Researcher: The binder covers a stripe along a helix of a putative nucleic acid-binding Zn-ribbon protein from Chryseobacterium, where hydrophobic side chains lie among charged ones. It is an 80-residue minibinder with two helices.

Target: MKNHYFAGIFGVSLLFFSLNAKAQMQDVTAMTQQRDVLKLHTELMDRQISLEKEKQNNAKILGKTEGLNSQSERKTDKFSSSDPDSTAKDAKKTAKLLKQTESANRELDKSNNRIANIEGEIKKLQVKLEKLRYTVDIKEK

Starting binder: NSDEILESLIEIKPQLKFIKRKFQMIKALKKIMAEDGDDEEIIEEIEEDLEEIEEALEKIEEVIEEAAEEIDDDDDDDDD

This is the structural model for those sequences.
């Protein structure tokens, strides 16, 4: 899935660069266009790497958060069944667990937001690269 | 899931190698065109962008090398 998009963008840049390299490298305007393709492609790779690293981080946070959510659910059910004296000591432990669970869910939300932002950046870069490919095709005919 | 992420990073490595070769070709051509003395402002702009691109490529290469080491399943980070 993501490999198909990544390979496709890379292929478009290669075609543009290879097809016109000899004639266009002697023209400053053509060199500027090839520099723009190179710059955009490099930025796209950087964003794709950042996305994969954040997905790895997200998977770790998700596993921790799911575990804490399950513990918090069980602890809350037991709390409502306990007697008053035992409940006071359990309430402190339960409050700590709920705080840890809340913190983990906040970190998961932050990670999800970072992923969405990076995906948006990638889409913008892909659109820019597609426009450059389309412009080259029109120039030849 | 973690295997897919590492596989994606390793697939980037051949593309990085190709992009680095194209970077060097543009850099060499820039040097030749700068010797002609024409279009100095545009050539200077290209040089600035090539410096930014070089820095980005170095960061990308460092990340890919780090990911290649992690394929040995030695990824116990500090959140344990």
């Amino acid at each position: 899935m993501k490999n198909h998009y990544f390979a496709g963008i890379f292929g478009v840049s290669l075609l543009f660069f290879s097809l016109n390299a000899k004639a266009q490298m002697q023209d400053v305007t053509a060199m500027t266009q090839q520099r723009d393709v190179l710059k955009l492609h490099t930025e796209l790779m950087d964003r794709q790497i950042s996305l994969e690293k954040e997905k790895q981080n997200n998977a770790k946070i998700l596993g921790k958060t799911e575990g804490l959510n399950s513990q918090s659910e069980r602890k809350t059910d037991k709390f409502s069944s306990s007697d008053p004296d035992s409940t006071a000591k359990d309430a402190k432990k339960t409050a700590k667990l709920l705080k840890q669970t809340e913190s983990a869910n906040r970190e998961l939300d932050k990670s999800n937001n970072r992923i969405a932002n990076i995906e948006g950046e990638i889409k913008k870069l892909q659109v820019k690269l597609e426009k450059l490919r389309y412009t080259v095709d029109i120039k030849e005919k | 899931n973690s295997d897919e992420i590492l596989e994606s990073l390793i697939e980037i490595k051949p593309q990085l190698k190709f992009i680095k070769r194209k970077f060097q070709m543009i850099k060499a051509l820039k040097k030749i065109m700068a010797e002609d003395g024409d279009d100095e402002e545009i050539i200077e702009e290209i040089e600035e962008d090539l410096e930014e691109i070089e820095e980005a490529l170095e960061k990308i290469e460092e990340v890919i090398e780090e990911a290649a080491e992690e394929i040995d399943d030695d990824d116990d980070d500090d959140d344990d």

How do they meet?

Modeller: Every structure and binding outcome here is a computed prediction, not a measurement. The binder's first helix runs from I5, beside target Q56, to M33, beside target V28 and M31, and also touches target F6, F10, L14 and F17. Its second helix runs back along target R35, T42 and I49.

Researcher: Suppose the binder takes F18Q, E45A and A56V. Is that an upgrade?

Modeller: No, a predicted downgrade. Binder F18, in the first helix, rests on target L14, while E45 and A56 in the second only graze target R35 and T42. The mutant has no reliable placement, and no single change can be blamed.

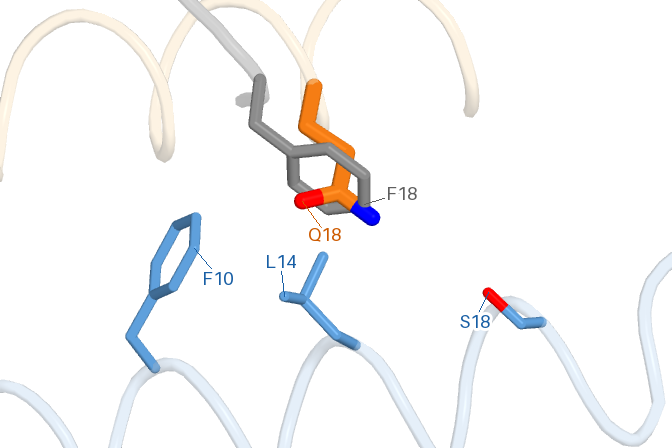
F18Q is overlaid on the earlier pose near target F10, L14 and S18, with the old side chain gray, the new one orange and target residues blue. In every panel, a dashed line is a polar contact in that particular model; a bond that most other predictions lack is treated as absent in the text.

Researcher: Claim: a mutant with D39T, I46L and I64W binds about as well as the start. True or false?

Modeller: False; it is predicted to bind worse. The binder's loop residue D39 meets target V28, its I46 meets target M31 and R35, and its I64 meets target I49. Tryptophan may be too bulky, but the changes come together and the new pose is uncertain.

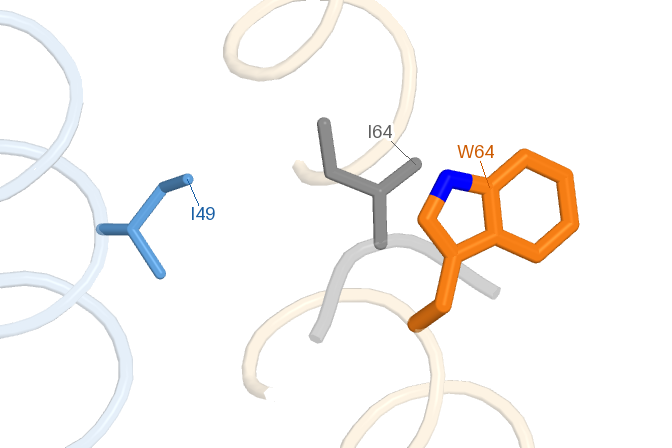
I64W is overlaid on the earlier pose beside target I49.

Researcher: Is the binder improved by Q15Y?

Modeller: It appears not; predicted binding worsens. This first-helix glutamine lies against target F10. An aromatic neighbour might seem to suit tyrosine, yet the mutant finds no convincing pose.

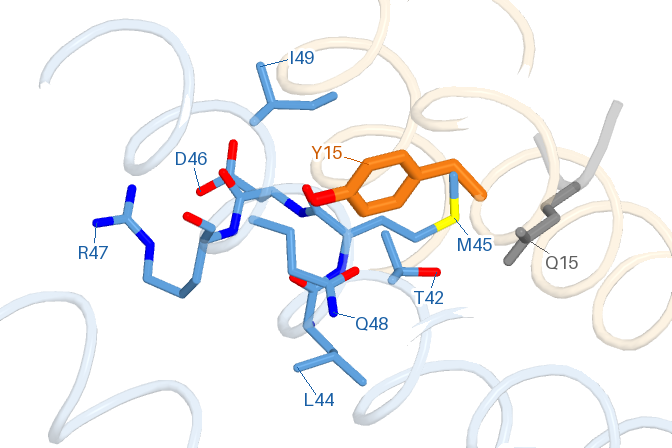
Q15Y is overlaid on the earlier pose near target M45, Q48 and I49.

Researcher: Would Q15L, K30V and D39M together be an upgrade?

Modeller: No, a modelled downgrade, so the start remains the working design. Polar side chains touching target F10, M31 (faintly) and V28, respectively, all become hydrophobic. With no dependable pose, the contacts cannot explain the loss.

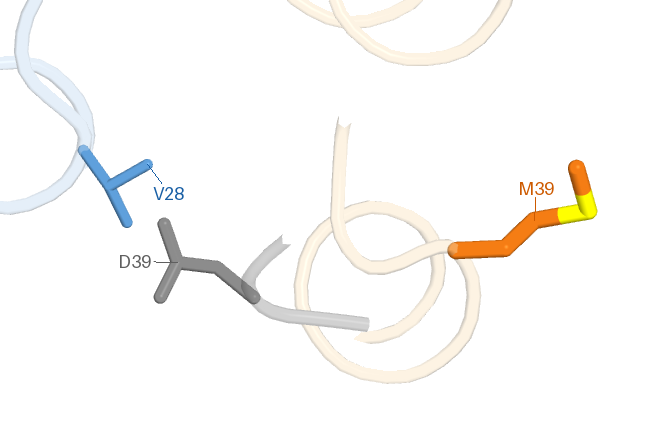
D39M is overlaid on the earlier pose beside target V28.

Researcher: Claim: I26L leaves binding about the same. True or false?

Modeller: False; predicted binding is far better, and this becomes the working design. In the first helix, isoleucine touches target F17, Q34 and L38, whereas leucine touches target M31, Q34 and R35. Branching farther from the backbone may fit it better against the target helix. Binder I12 and K30 also gain target Q48 and M31, while binder M33 and I64 lose target V28 and I49.

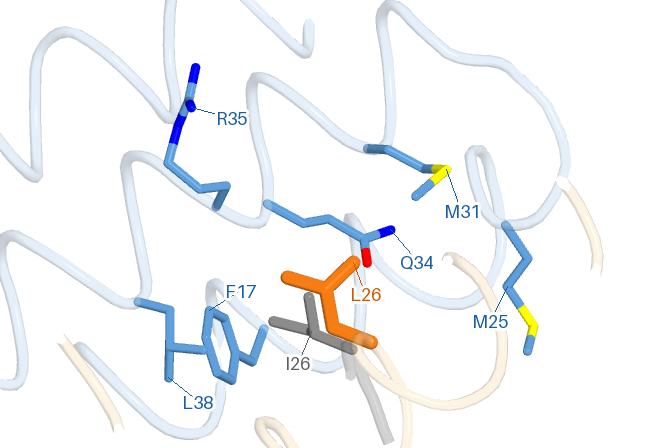
I26L is shown with target F17, M31, Q34, R35 and L38.

Researcher: With L26 in place, does Q15Y improve the binder?

Modeller: It appears not; computed binding is far worse. Binder Q15 now sits against target M45, where a large ring may not fit, though the mutant's placement is too uncertain to tell.

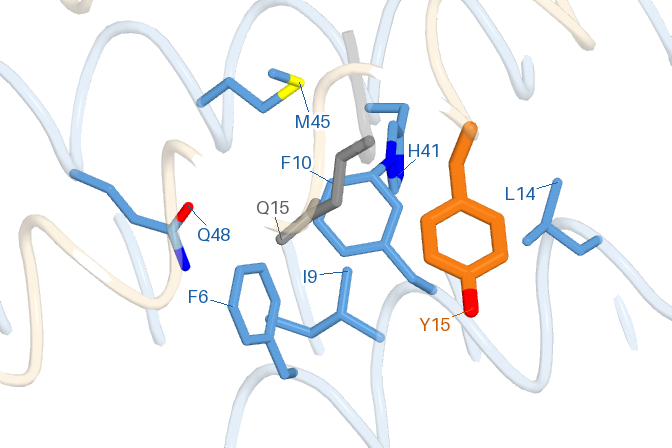
Q15Y is shown with target F10, H41, M45 and Q48.

Researcher: Suppose F23M, E45D and E52D go into the binder. An upgrade?

Modeller: No, a large predicted downgrade, with no trustworthy pose. Binder F23 lies on target L38, binder E45 skims target R35, and binder E52 has no lasting contact. Losing the ring could cost packing, and aspartate favors helices less than glutamate does, but these effects cannot be separated.

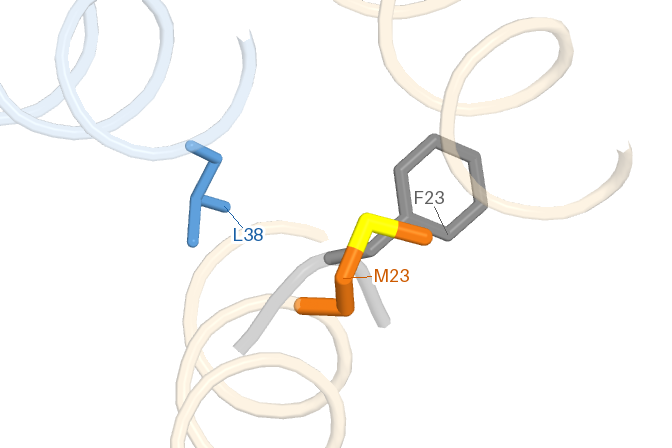
F23M is shown beside target L38.

Researcher: True or false: the I71L mutant and the working design bind about equally?

Modeller: False; the mutant is predicted to bind better, and L71 is kept. Neither side chain holds a target contact from this spot in the second helix. Binder M33 regains target V28, but the contacts do not show how so distant a change helps.

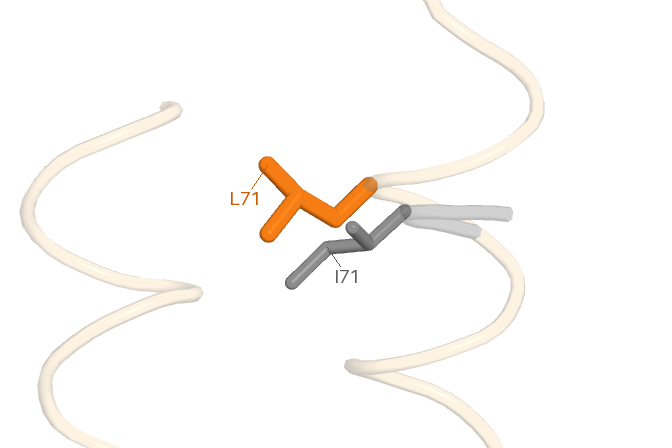
I71L is shown with no target residue close enough to draw.

Researcher: Is this version improved by Q15Y?

Modeller: It appears not; modelled binding falls sharply. Here binder Q15 touches target F10 and M45 and hydrogen-bonds to target H41. Tyrosine probably cannot reproduce the amide's geometry, and the mutant has no clear placement.

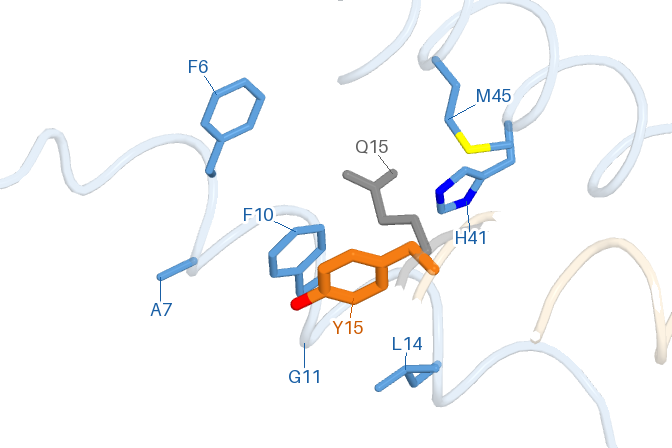
Q15Y is overlaid on the earlier pose near target F10, H41 and M45.

Researcher: Would swapping in L9Y be an upgrade?

Modeller: No, a predicted downgrade. Early in the first helix, either side chain meets target I49 and E52. However, binder Q15 loses its hydrogen bond to target H41 and its contact with target M45, suggesting that the extra bulk disturbs the fit farther along.

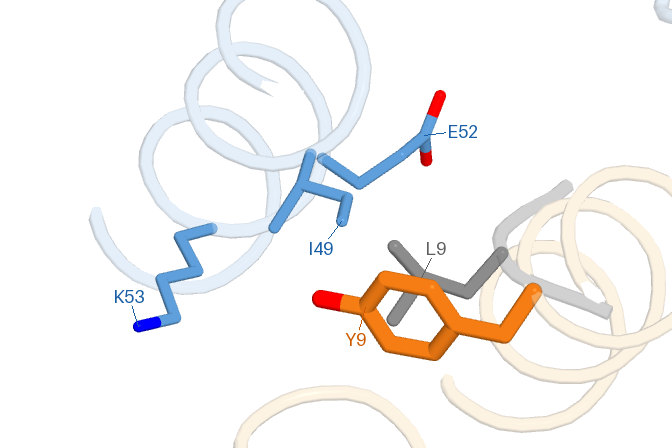
L9Y is shown with target I49, E52 and K53.

Researcher: Claim: L57V makes little difference. True or false?

Modeller: False; binding is expected to be far worse, and the pose becomes unreliable. Binder L57 reaches from the middle of the second helix to target T42. Valine is shorter and less suited to helices, and either could matter.

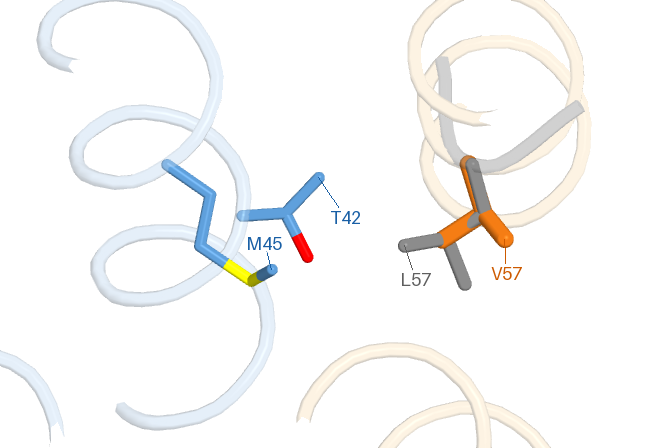
L57V is shown with target T42 and M45.

Researcher: Is the binder improved by Q15L alone?

Modeller: It appears not; predicted binding is much worse, with no settled pose. Leucine could in principle cover target F10 and M45, but it cannot make glutamine's hydrogen bond to target H41. Hydrophobic contact alone seems insufficient here.

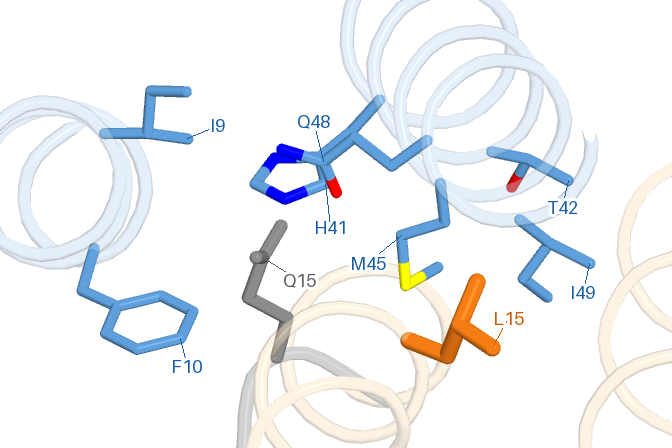
Q15L is overlaid on the earlier pose near target F10, H41 and M45.

Researcher: Suppose M33K goes in. Is that an upgrade?

Modeller: No, a steep computed downgrade. Late in the first helix, methionine lies against target D27, V28 and M31, while lysine only brushes target Q24. The pose shifts, and binder Q15, L26 and K30 lose target M45, L38 and M31, respectively. A charged tip probably suits this largely hydrophobic patch poorly.

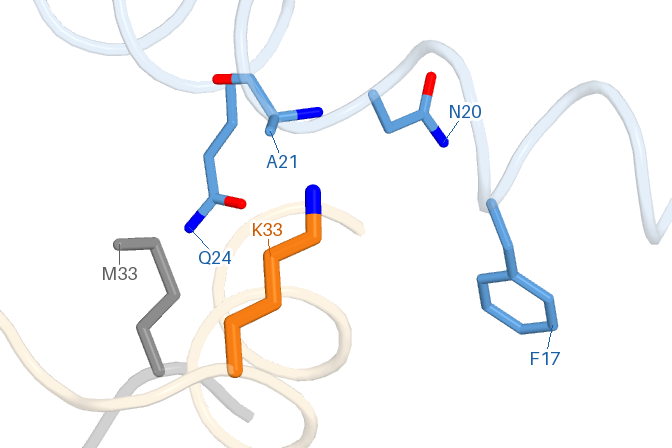
M33K is shown near target F17, N20, A21 and Q24, with the old binder overlaid on the new pose.

Researcher: Claim: the D49K mutant binds about as well as the working design. True or false?

Modeller: False; it is predicted to bind far worse. Binder D49, in the second helix, forms salt bridges with target R35 and K39. Lysine presumably turns that attraction into repulsion, and the binder adopts a different pose, with its K49 against target M25 and V28.

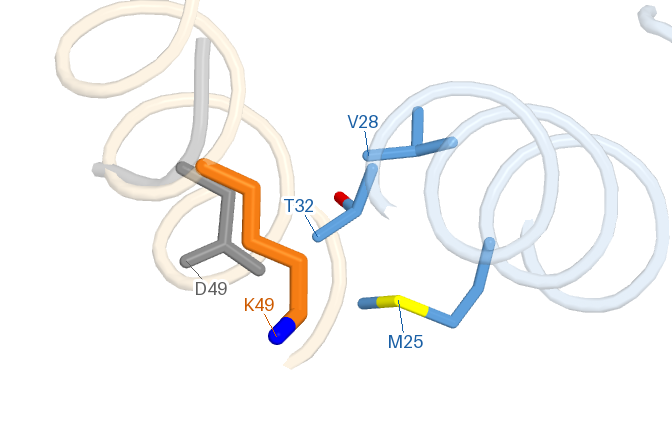
D49K is shown near target M25, V28 and T32, with the old binder overlaid on the new pose.

Researcher: Do Q15Y, M33K and I42L together improve the binder?

Modeller: It appears not; predicted binding is far worse, and no credible pose emerges. Binder Q15 normally bonds to target H41, and binder M33 and I42 share target V28. The first two changes each hurt alone, so this says little about I42L.

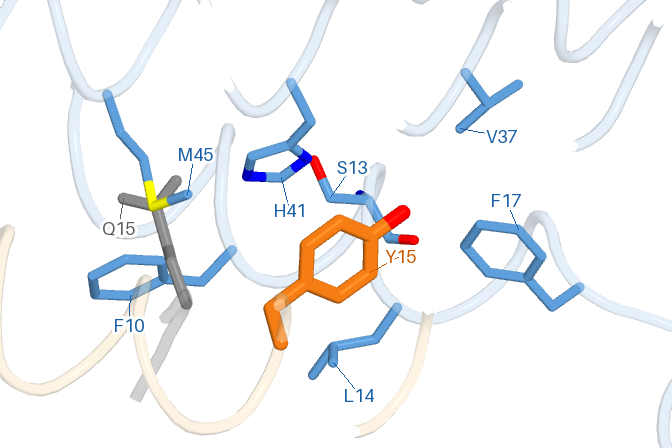
Q15Y is overlaid on the earlier pose near target F10, L14, H41 and M45.

Researcher: Suppose it takes I19V, K22L and D36A. An upgrade?

Modeller: Yes, a predicted upgrade, and all three first-helix changes join the working design. Binder V19 keeps target H41 and M45 but gives up target L38. Binder position 22 leaves target F17 for L38 and Y134, plausible partners for leucine, while position 36 has no stable contact before or after.

Elsewhere, binder E11 gains a salt bridge to target K141, and binder F18 moves from target F17 to Y134. Binder K30 and M33 lose target M31 and V28, respectively. The new contacts with the target's loop may explain the gain, but no single change can take the credit.

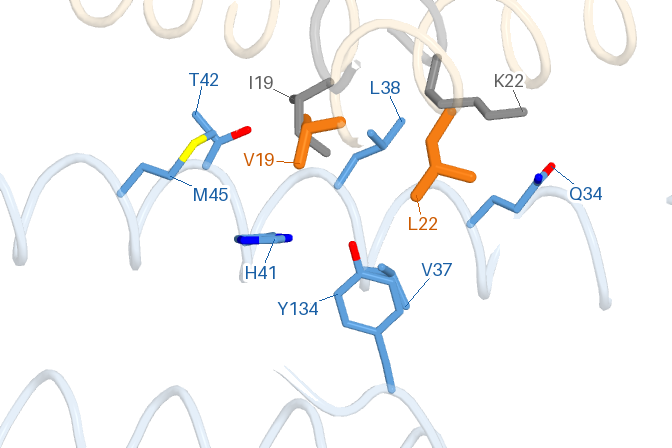
I19V and K22L are shown with target L38, H41, M45 and Y134.

Researcher: True or false: adding A67L leaves binding about equal?

Modeller: False; modelled binding is worse. This second-helix alanine has no regular target partner, whereas leucine reaches target K53. Binder S8 gains a hydrogen bond to target E52, and binder I12 and V19 pick up target I49 and L38. However, binder L9 loses target I49 and E52, and the salt bridge to target K141 breaks. Those losses may outweigh the gains.

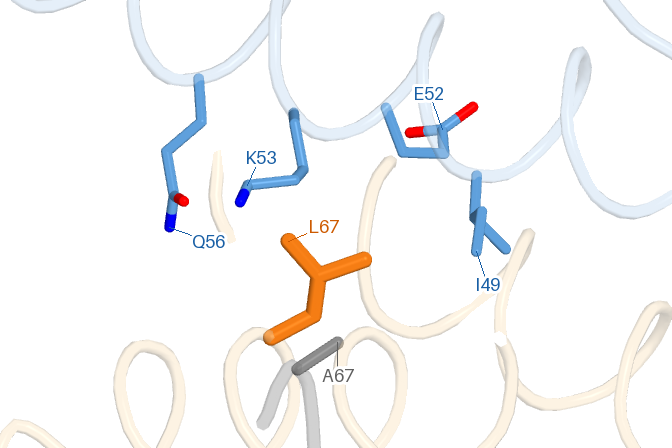
A67L is shown near target I49, E52, K53 and Q56, with the old binder overlaid on the new pose.

Researcher: Which design comes out best overall?

Modeller: The one carrying I19V, K22L, I26L, D36A and I71L. It is predicted to bind far better than the start, and its interface is modelled with confidence.

Its sequence: NSDEILESLIEIKPQLKFVKRLFQMLKALKKIMAEAGDDEEIIEEIEEDLEEIEEALEKIEEVIEEAAEELDDDDDDDDD

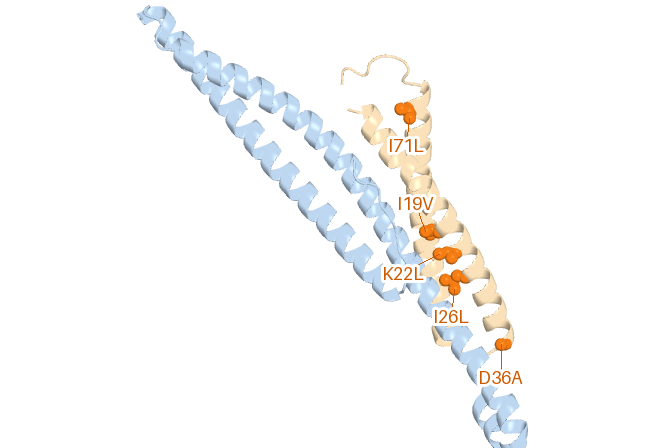
The whole final complex is shown with the target pale blue, the binder pale orange and the side chains that differ from the start as orange spheres.

Researcher: What does this target want from a binder?

Modeller: The predictions favor hydrophobic side chains fitted along its helix: binder L26 against target M31, Q34, R35 and L38, binder M33 on target M31, and binder L57 on target T42. Binder L9, L16, V19 and I60 continue the stripe over target M45 and I49. They also favor two polar anchors, a glutamine at binder position 15 that hydrogen-bonds to target H41 and Q48, and an acidic residue at 49 facing target R35 and K39.

The best design also sets binder F18 and L22 on target Y134 and binder E11 beside target K141, though the separate value of those contacts is unknown.

In the binder, the predictions argue against tyrosine or leucine at 15, lysine at 33 or 49, the shorter valine at 57, and extra bulk from tyrosine at 9 or leucine at 67.